Substitutions in a minibinder against bleomycin resistance protein

The target was bleomycin resistance protein.

Target sequence: MPRTPLTGRVAPVMPGRDLTATASFYAGLGFSVAGHHPDDGYLILVRDTVELHFFHAPETDPLAGAHAAYLRLDGGARTVDALYEEWRKAGPPADPYATPRLVEPDDTVYGMREFALVDPDGNLLRIGADLEPAAL

Starting binder sequence: RIMTPAEKAAESEAVAGELVEDFGAKPAARYFRNNLRDHGGDLQLALKQLRRVIERHRRENPQ

Folding the sequences together gives this model.
């Protein structure tokens, strides 16, 4: 038989010590609650095409840093910068010792512009896009 | 500019030493680990960011 296409989207599934607080934190970053699942110890958040899942885990150590995901933005380096600026104004401090925190954008040696978000439970979202070609 | 392995090793030692001096051994280890993780294991980028942390701390806490 021919190989079945593997098409679709992937959502990270991450712990939250207090899913109401998780929803509130990500609401400040433009995410909305999808569905009615907080009673089941499960939360689904959506912004545009990005979907994040959280399960209730009150024993989470936010300093352990066990969960991470990478979000590749379609719009190139300018989209990375625009999202960072939006979140810098509305989101967590850019203090590298804090949890939660926002990590400033920088250019990588492998041609990506990236920044990072660490949420209150220590979940890491790395966010990146290809650098734009240099102007002539 | 990609740093050579020797340059990364020297910079890592210098940054680690300065973090210990400024924050103590346990916080220094955590800050180094956090910055490395936050940058996906890119040691050169993590060291650049840790230099900014040290510079800010020293500016805000002069001798």

All complex structures and all effects on binding were computed, and none was measured.

Step 1. With R30E and D42K applied, binding to the target was predicted to be reduced. The binder's Arg30, on helix 2, had rested against target Leu63, while its loop residue Asp42 had grazed target Thr108 and Tyr110. Both substitutions reversed a charge, but the variant could not be placed reliably on the target, so their effects could not be separated. The starting design remained the running best.

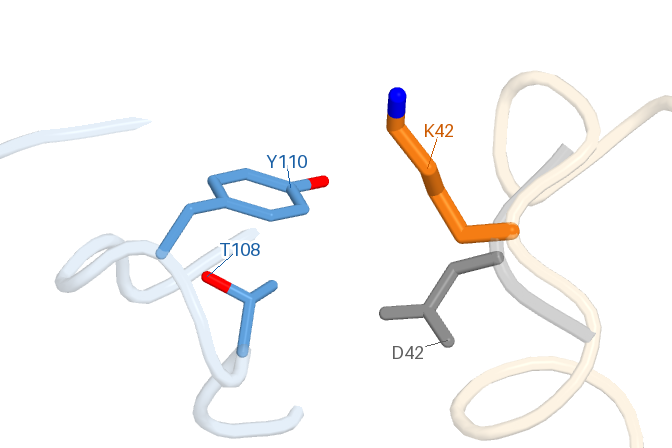
D42K beside target Thr108 and Tyr110, with the old side chain in gray, the new one in orange and target residues in blue. Only one of the repeated predictions is pictured each time, with dashes for its possible hydrogen bonds; only those that persist from model to model count as bonds in the text.

Step 2. The R37I and G40Y form of the binder was expected to grip less tightly. Arg37, on helix 2, had lain against target Gly65 and Leu124 and hydrogen-bonded to the Gly65 backbone, while loop residue Gly40 had brushed target Arg126. No dependable complex emerged. Isoleucine may have fitted poorly, or the loop may have needed glycine's flexibility.

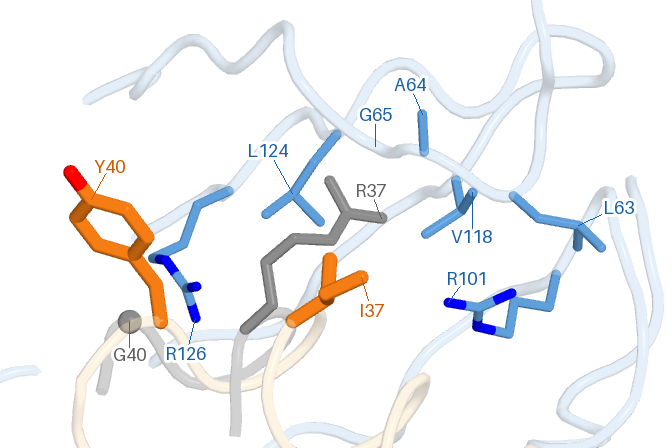
R37I and G40Y near target Gly65, Arg101, Leu124 and Arg126.

Step 3. The R37F and Q49K variant looked, in the model, like a far better binder and became the running best. Phe37 kept the contacts with target Gly65 and Leu124, giving up a hydrogen bond but removing a positive charge near target Arg101, although binder Arg33 now approached that residue. On helix 3, Gln49 had hydrogen-bonded to target Asp106; Lys49 formed a salt bridge there and a hydrogen bond to the target's Glu104 backbone. A ring against a nonpolar surface and an amine beside an acid could both have helped.

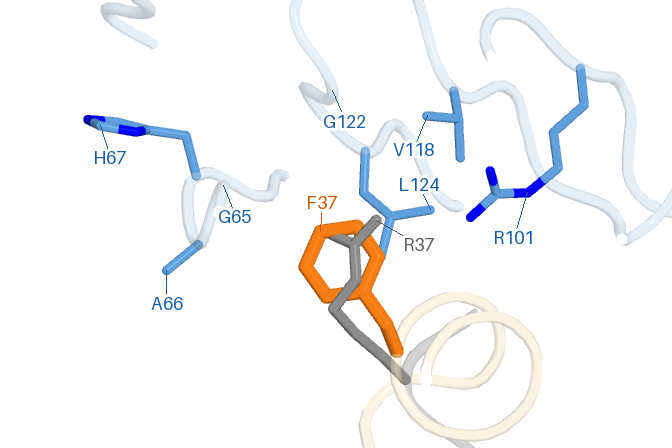
R37F with target Gly65, Ala66, Arg101 and Leu124.

Step 4. Put simply, Y31E and D38E were predicted to make this binder stick much less tightly. On helix 2, Tyr31 had leaned on the target's Pro96 and Tyr97 loop, and Asp38 had formed a salt bridge with target Arg101 while touching Val103. The variant had no trustworthy placement. Glutamate is a poor replacement for a ring against other rings, and its extra length may have been awkward at position 38.

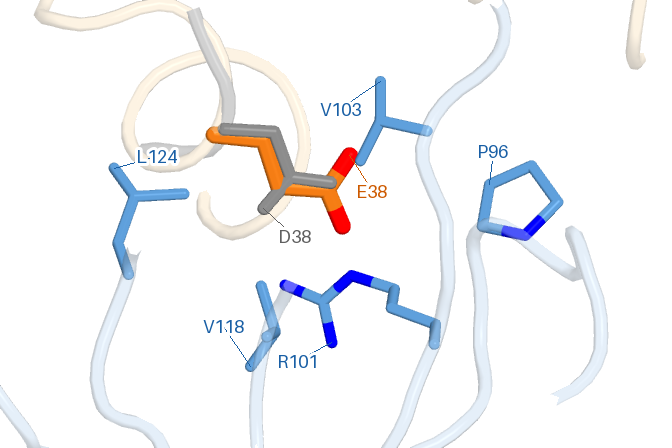
D38E near target Arg101 and Val103, with the variant laid onto the earlier design's pose.

Step 5. With Y31W and D38L applied, computed binding fell sharply. Tryptophan kept an aromatic group at position 31 but enlarged it, while leucine removed the charge that had paired with target Arg101. The model settled on no reliable arrangement, so crowding at the target's Pro96 loop and loss of the salt bridge both remained possible causes.

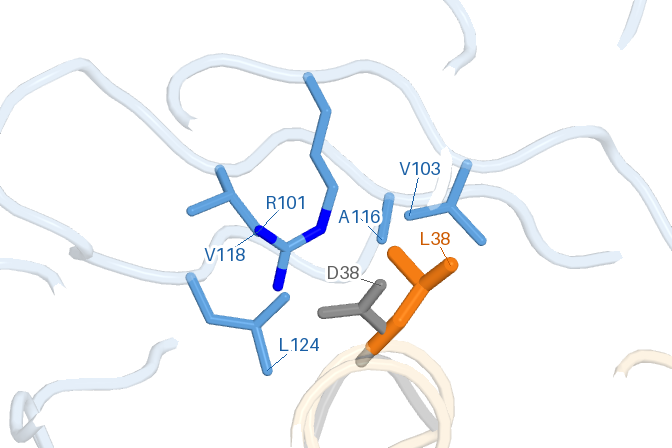
D38L near target Arg101, Val103 and Leu124, with the variant laid onto the earlier design's pose.

Step 6. The P27T and D38E form was predicted to grip far less tightly. Pro27, on helix 2, had only skimmed target Tyr97, and the new contacts were too uncertain to read. D38E had now accompanied a large loss with two different partners. That suggested negative charge alone was not enough opposite target Arg101, and that aspartate's shorter reach mattered.

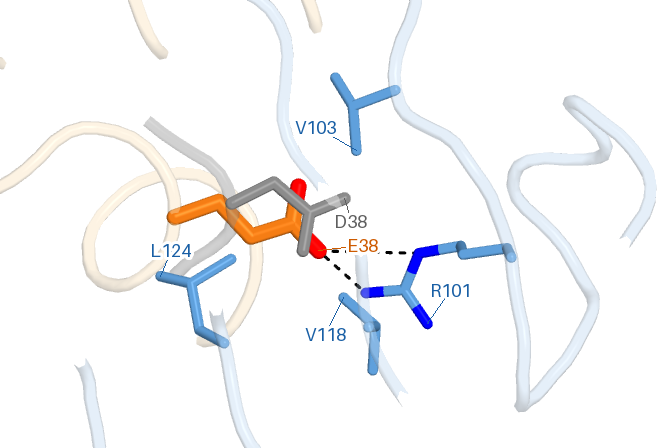
D38E with target Arg101, Val103, Val118 and Leu124.

Step 7. The R30N, R33M and L45M variant looked like a much worse binder in the prediction. In the running best, Arg30 lay against target Leu63 and Tyr97 and hydrogen-bonded to the Tyr97 backbone. Arg33 bonded to the target's Gly65 backbone, and Leu45, on helix 3, touched target Asp106. No credible complex formed in the model. Losing the arginines' long reach to backbone atoms was one plausible reason.

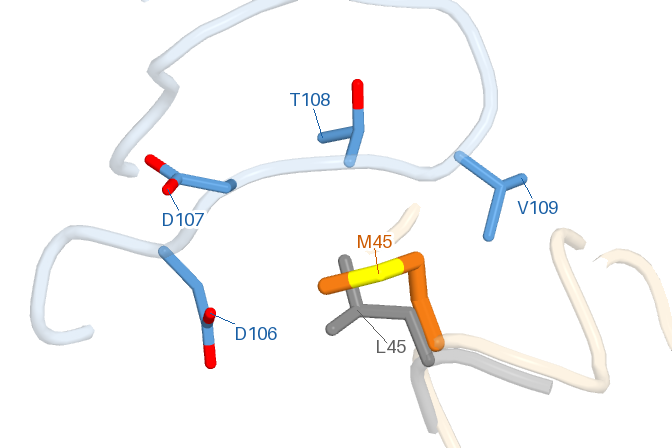
L45M beside target Asp106, Asp107, Thr108 and Val109.

Step 8. D42E and R52K left the binder predicted to stick about as before, and neither was carried forward. Where Asp42 had grazed target Tyr110, the longer Glu42 settled against both Val109 and Tyr110. On helix 3, Arg52 had formed a salt bridge with target Asp106, which Lys52 hardly reached. A gain and a loss may have cancelled, or neither mattered much.

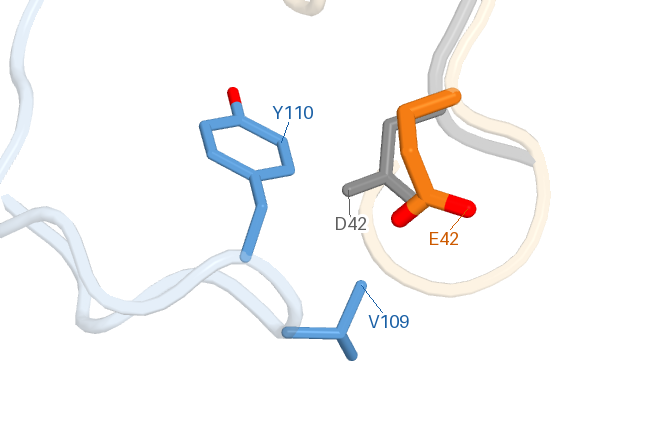
D42E beside target Val109 and Tyr110.

Step 9. With R30F and Y31L applied, modelled binding was reduced. Phe30 still met target Tyr97 but lost arginine's backbone hydrogen bond and its contact with Leu63. Leu31 retained the contacts with target Pro96 and Tyr97, while binder Val53 slipped away from Pro96. Nonpolar contact alone apparently did not replace what the original pair supplied.

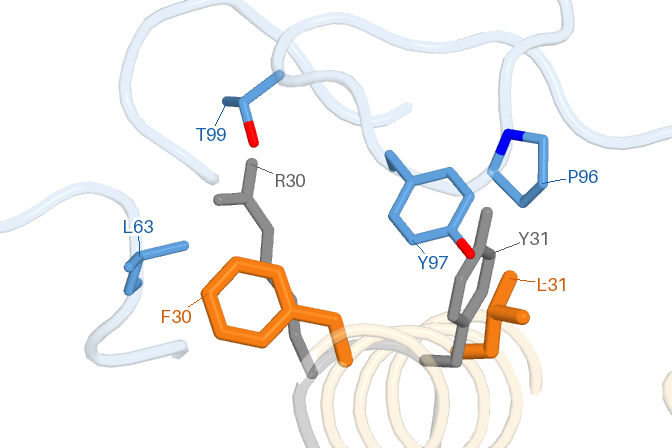
R30F and Y31L with target Leu63, Pro96, Tyr97 and Thr99.

Step 10. The N34E and D42S form was expected to hold the target far less tightly. Asn34, on helix 2, had hydrogen-bonded to the target's Pro96 backbone and lain against Arg101, whereas Asp42 made only glancing contact. The variant's position was unresolved. Glutamate might seem a good partner for Arg101, but it cannot donate a hydrogen bond as asparagine does, which may have been the greater cost.

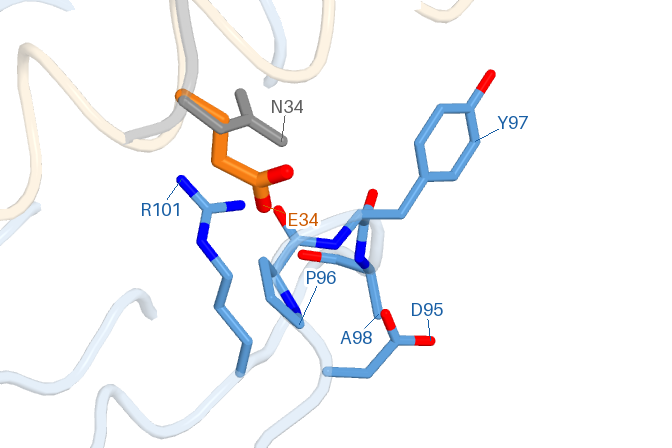
N34E near target Pro96, Tyr97 and Arg101, with the variant laid onto the earlier design's pose.

Step 11. The R33S and L45N variant was modelled as a much worse binder. Ser33 lost arginine's hydrogen bond to target Gly65 and made no lasting contact. Asn45 left target Asp106 for Thr108 and Val109, bonding to the Val109 backbone. Binder Gln44 also reached Val109, and binder Lys48 bonded to the target's Asp107 backbone. These additions may have reflected a less favorable seating of helix 3.

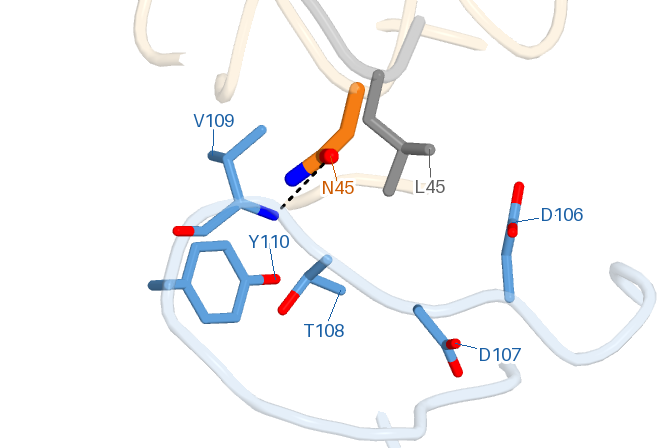
L45N with target Asp106, Thr108 and Val109.

Step 12. Put simply, F37Q and K49Q greatly weakened predicted binding. Gln37 only brushed target Ala64, Gly65 and Leu124, where phenylalanine had sat firmly against the latter two. Gln49 hydrogen-bonded to target Asp106 and the Glu104 backbone but could not form a salt bridge. This undid both features introduced in step 3, supporting their joint value without showing which mattered more.

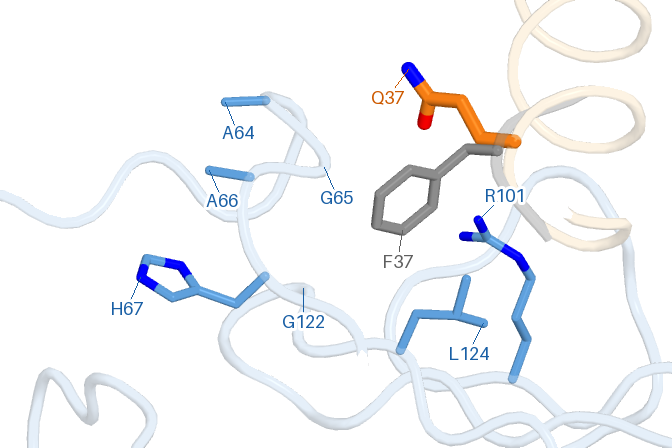
F37Q with target Ala64, Gly65 and Leu124.

Step 13. With A6E, K8L and V53T applied, predicted binding was enhanced, and this became the running best. Positions 6 and 8, on helix 1, had no persistent target contact before or after. On helix 3, Thr53 touched target Pro96 more lightly than valine had. The contacts did not explain the gain; an effect on the binder's own fold was possible.

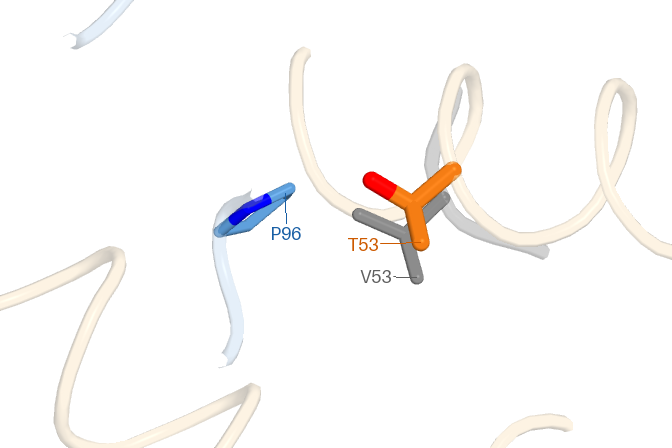
V53T beside target Pro96.

Step 14. The N35A and E55R form was computed to grip more tightly and took over as the running best. Asn35, on helix 2, had grazed target Pro96, but neither Ala35 nor either residue at position 55, on helix 3, kept steady contact. Binder Arg33 also lost its hydrogen bond to target Gly65. Again the contacts offered no explanation, though alanine's preference for helices may have helped.

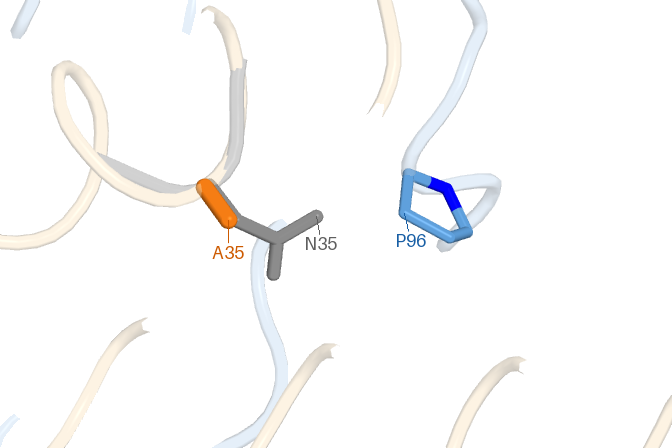
N35A near target Pro96.

Step 15. The R30H and F37L variant looked far worse than the running best in the prediction. His30 merely grazed target Leu63 and Tyr97, without the backbone hydrogen bond, and Leu37 only skimmed target Leu124 and Arg126. Binder Tyr31 and Asn34 lost their hold on target Pro96, and binder Arg56 lost its salt bridge to target Glu104. New contacts with target Ala64 and Tyr97 apparently did not compensate.

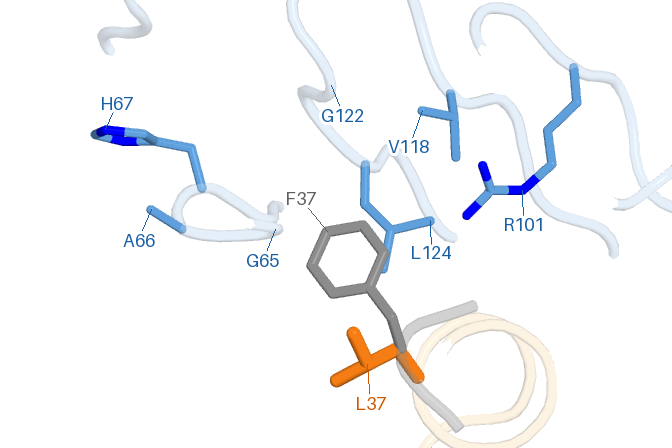
F37L with target Gly65, Arg101 and Leu124.

Step 16. F37L and D42N were predicted to make the binder stick far less tightly. Asn42 brushed target Val109 and Tyr110 just as aspartate had, whereas Leu37 kept only faint contact with target Gly65 and Leu124. Together with step 15, this suggested that the site favored phenylalanine's broad, flat ring over a smaller nonpolar side chain, although F37L was never tried alone.

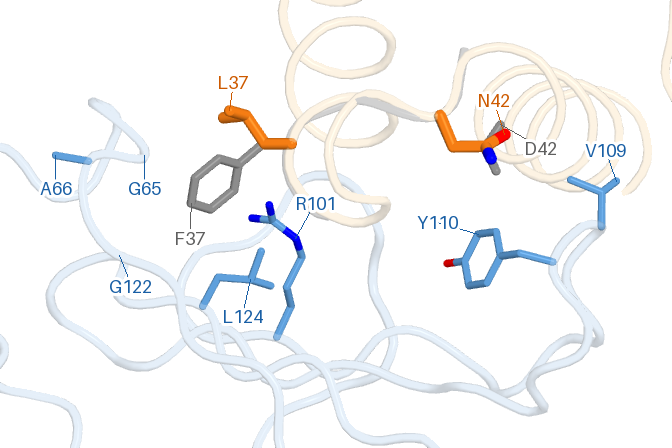
F37L and D42N with target Gly65, Leu124, Val109 and Tyr110.

Step 17. With R30Y and T53F applied, expected binding dropped steeply. Tyr30 kept target Leu63 and hydrogen-bonded to Thr99 but let go of Tyr97, which Phe53 and binder Leu50 now touched. As in step 15, binder Tyr31 and Asn34 lost target Pro96, and the salt bridge from binder Arg56 to target Glu104 disappeared. The added rings may have displaced the binder from its preferred seat.

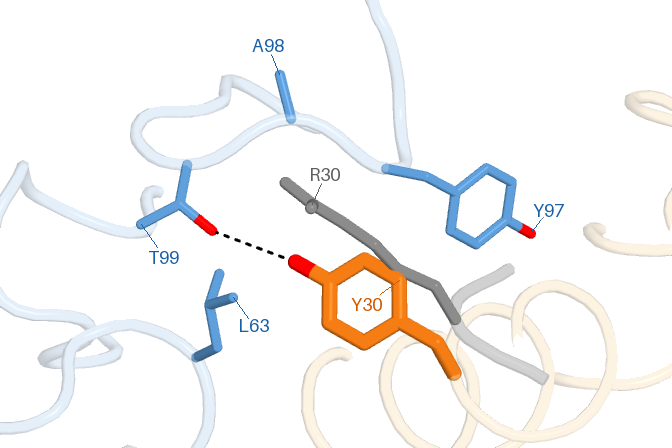
R30Y with target Leu63, Tyr97 and Thr99.

Step 18. The N34L and D38Y form had a far weaker predicted grip. Asn34 had hydrogen-bonded to the backbone of target Pro96 and Tyr97, and Asp38 had paired with target Arg101. Leucine's side chain cannot make those bonds, and tyrosine is bulky and uncharged. No convincing complex was found, consistent with a need for compact polar residues here.

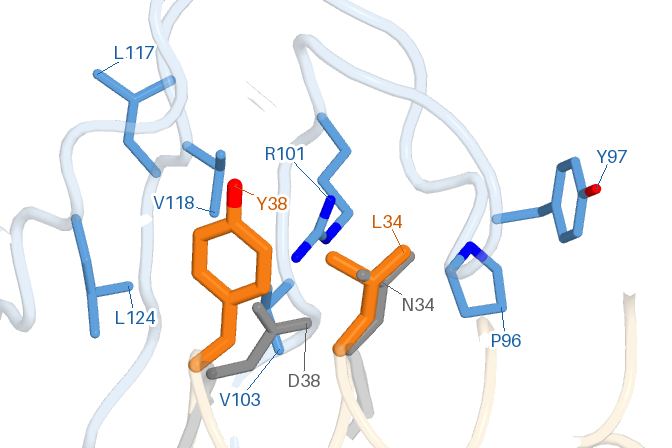
D38Y and N34L near target Pro96, Tyr97, Arg101 and Val103, with the variant laid onto the earlier design's pose.

Step 19. The R30K, R33D and G40L variant was predicted to be a much worse binder. Arg30 had held target Leu63 and Tyr97, while Arg33 by now only grazed Leu63 and Gly40 brushed target Arg126. The variant could not be positioned with confidence. Lysine kept the charge at position 30 without arginine's flat hydrogen-bonding group, but the charge reversal or the lost glycine could also have been responsible.

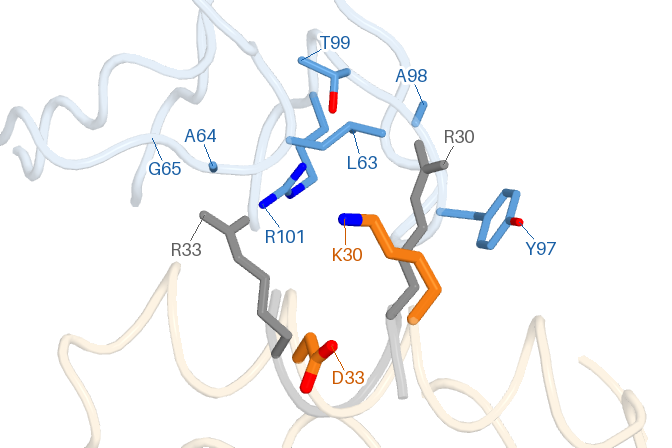
R30K and R33D with target Leu63, Gly65, Tyr97 and Arg101.

The overall best was the design from step 14, carrying A6E, K8L, N35A, R37F, Q49K, V53T and E55R. It had a confidently modelled interface and was predicted to bind far better than the start.

Final binder sequence: RIMTPEELAAESEAVAGELVEDFGAKPAARYFRNALFDHGGDLQLALKKLRRTIRRHRRENPQ

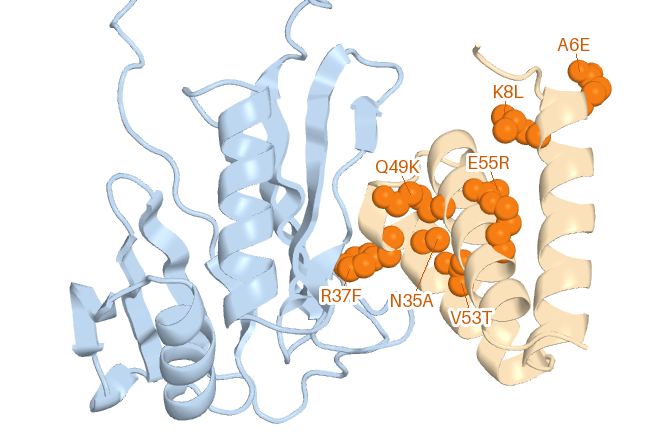
The final complex, with the target in pale blue, the binder in pale orange and side chains that differ from the start as orange spheres.

The predictions favored a binder that held this target through helices 2 and 3. On helix 2, they favored Pro27, Arg30 and Tyr31 against the target's Tyr97, with Arg30 also reaching Leu63 and the Tyr97 backbone. They favored a compact hydrogen-bond donor, Asn34, facing the target's Pro96 and Tyr97 backbone; a short acid, Asp38, opposite target Arg101; and an aromatic ring, Phe37, over target Gly65 and Leu124. On helix 3, they favored positive charge facing the target's acidic strand and loop: Lys48, Lys49 and Arg52 at Asp106, with Leu45 alongside, and Arg56 at Glu104.

The predictions argued against replacing binder positions 30, 31, 33, 34 or 38, even conservatively, and against leucine or glutamine at 37. Extra contacts at the edge did not make up for losses at the center. Because substitutions always came in groups, these preferences remained inferences, and some predicted gains came with no new contact at all.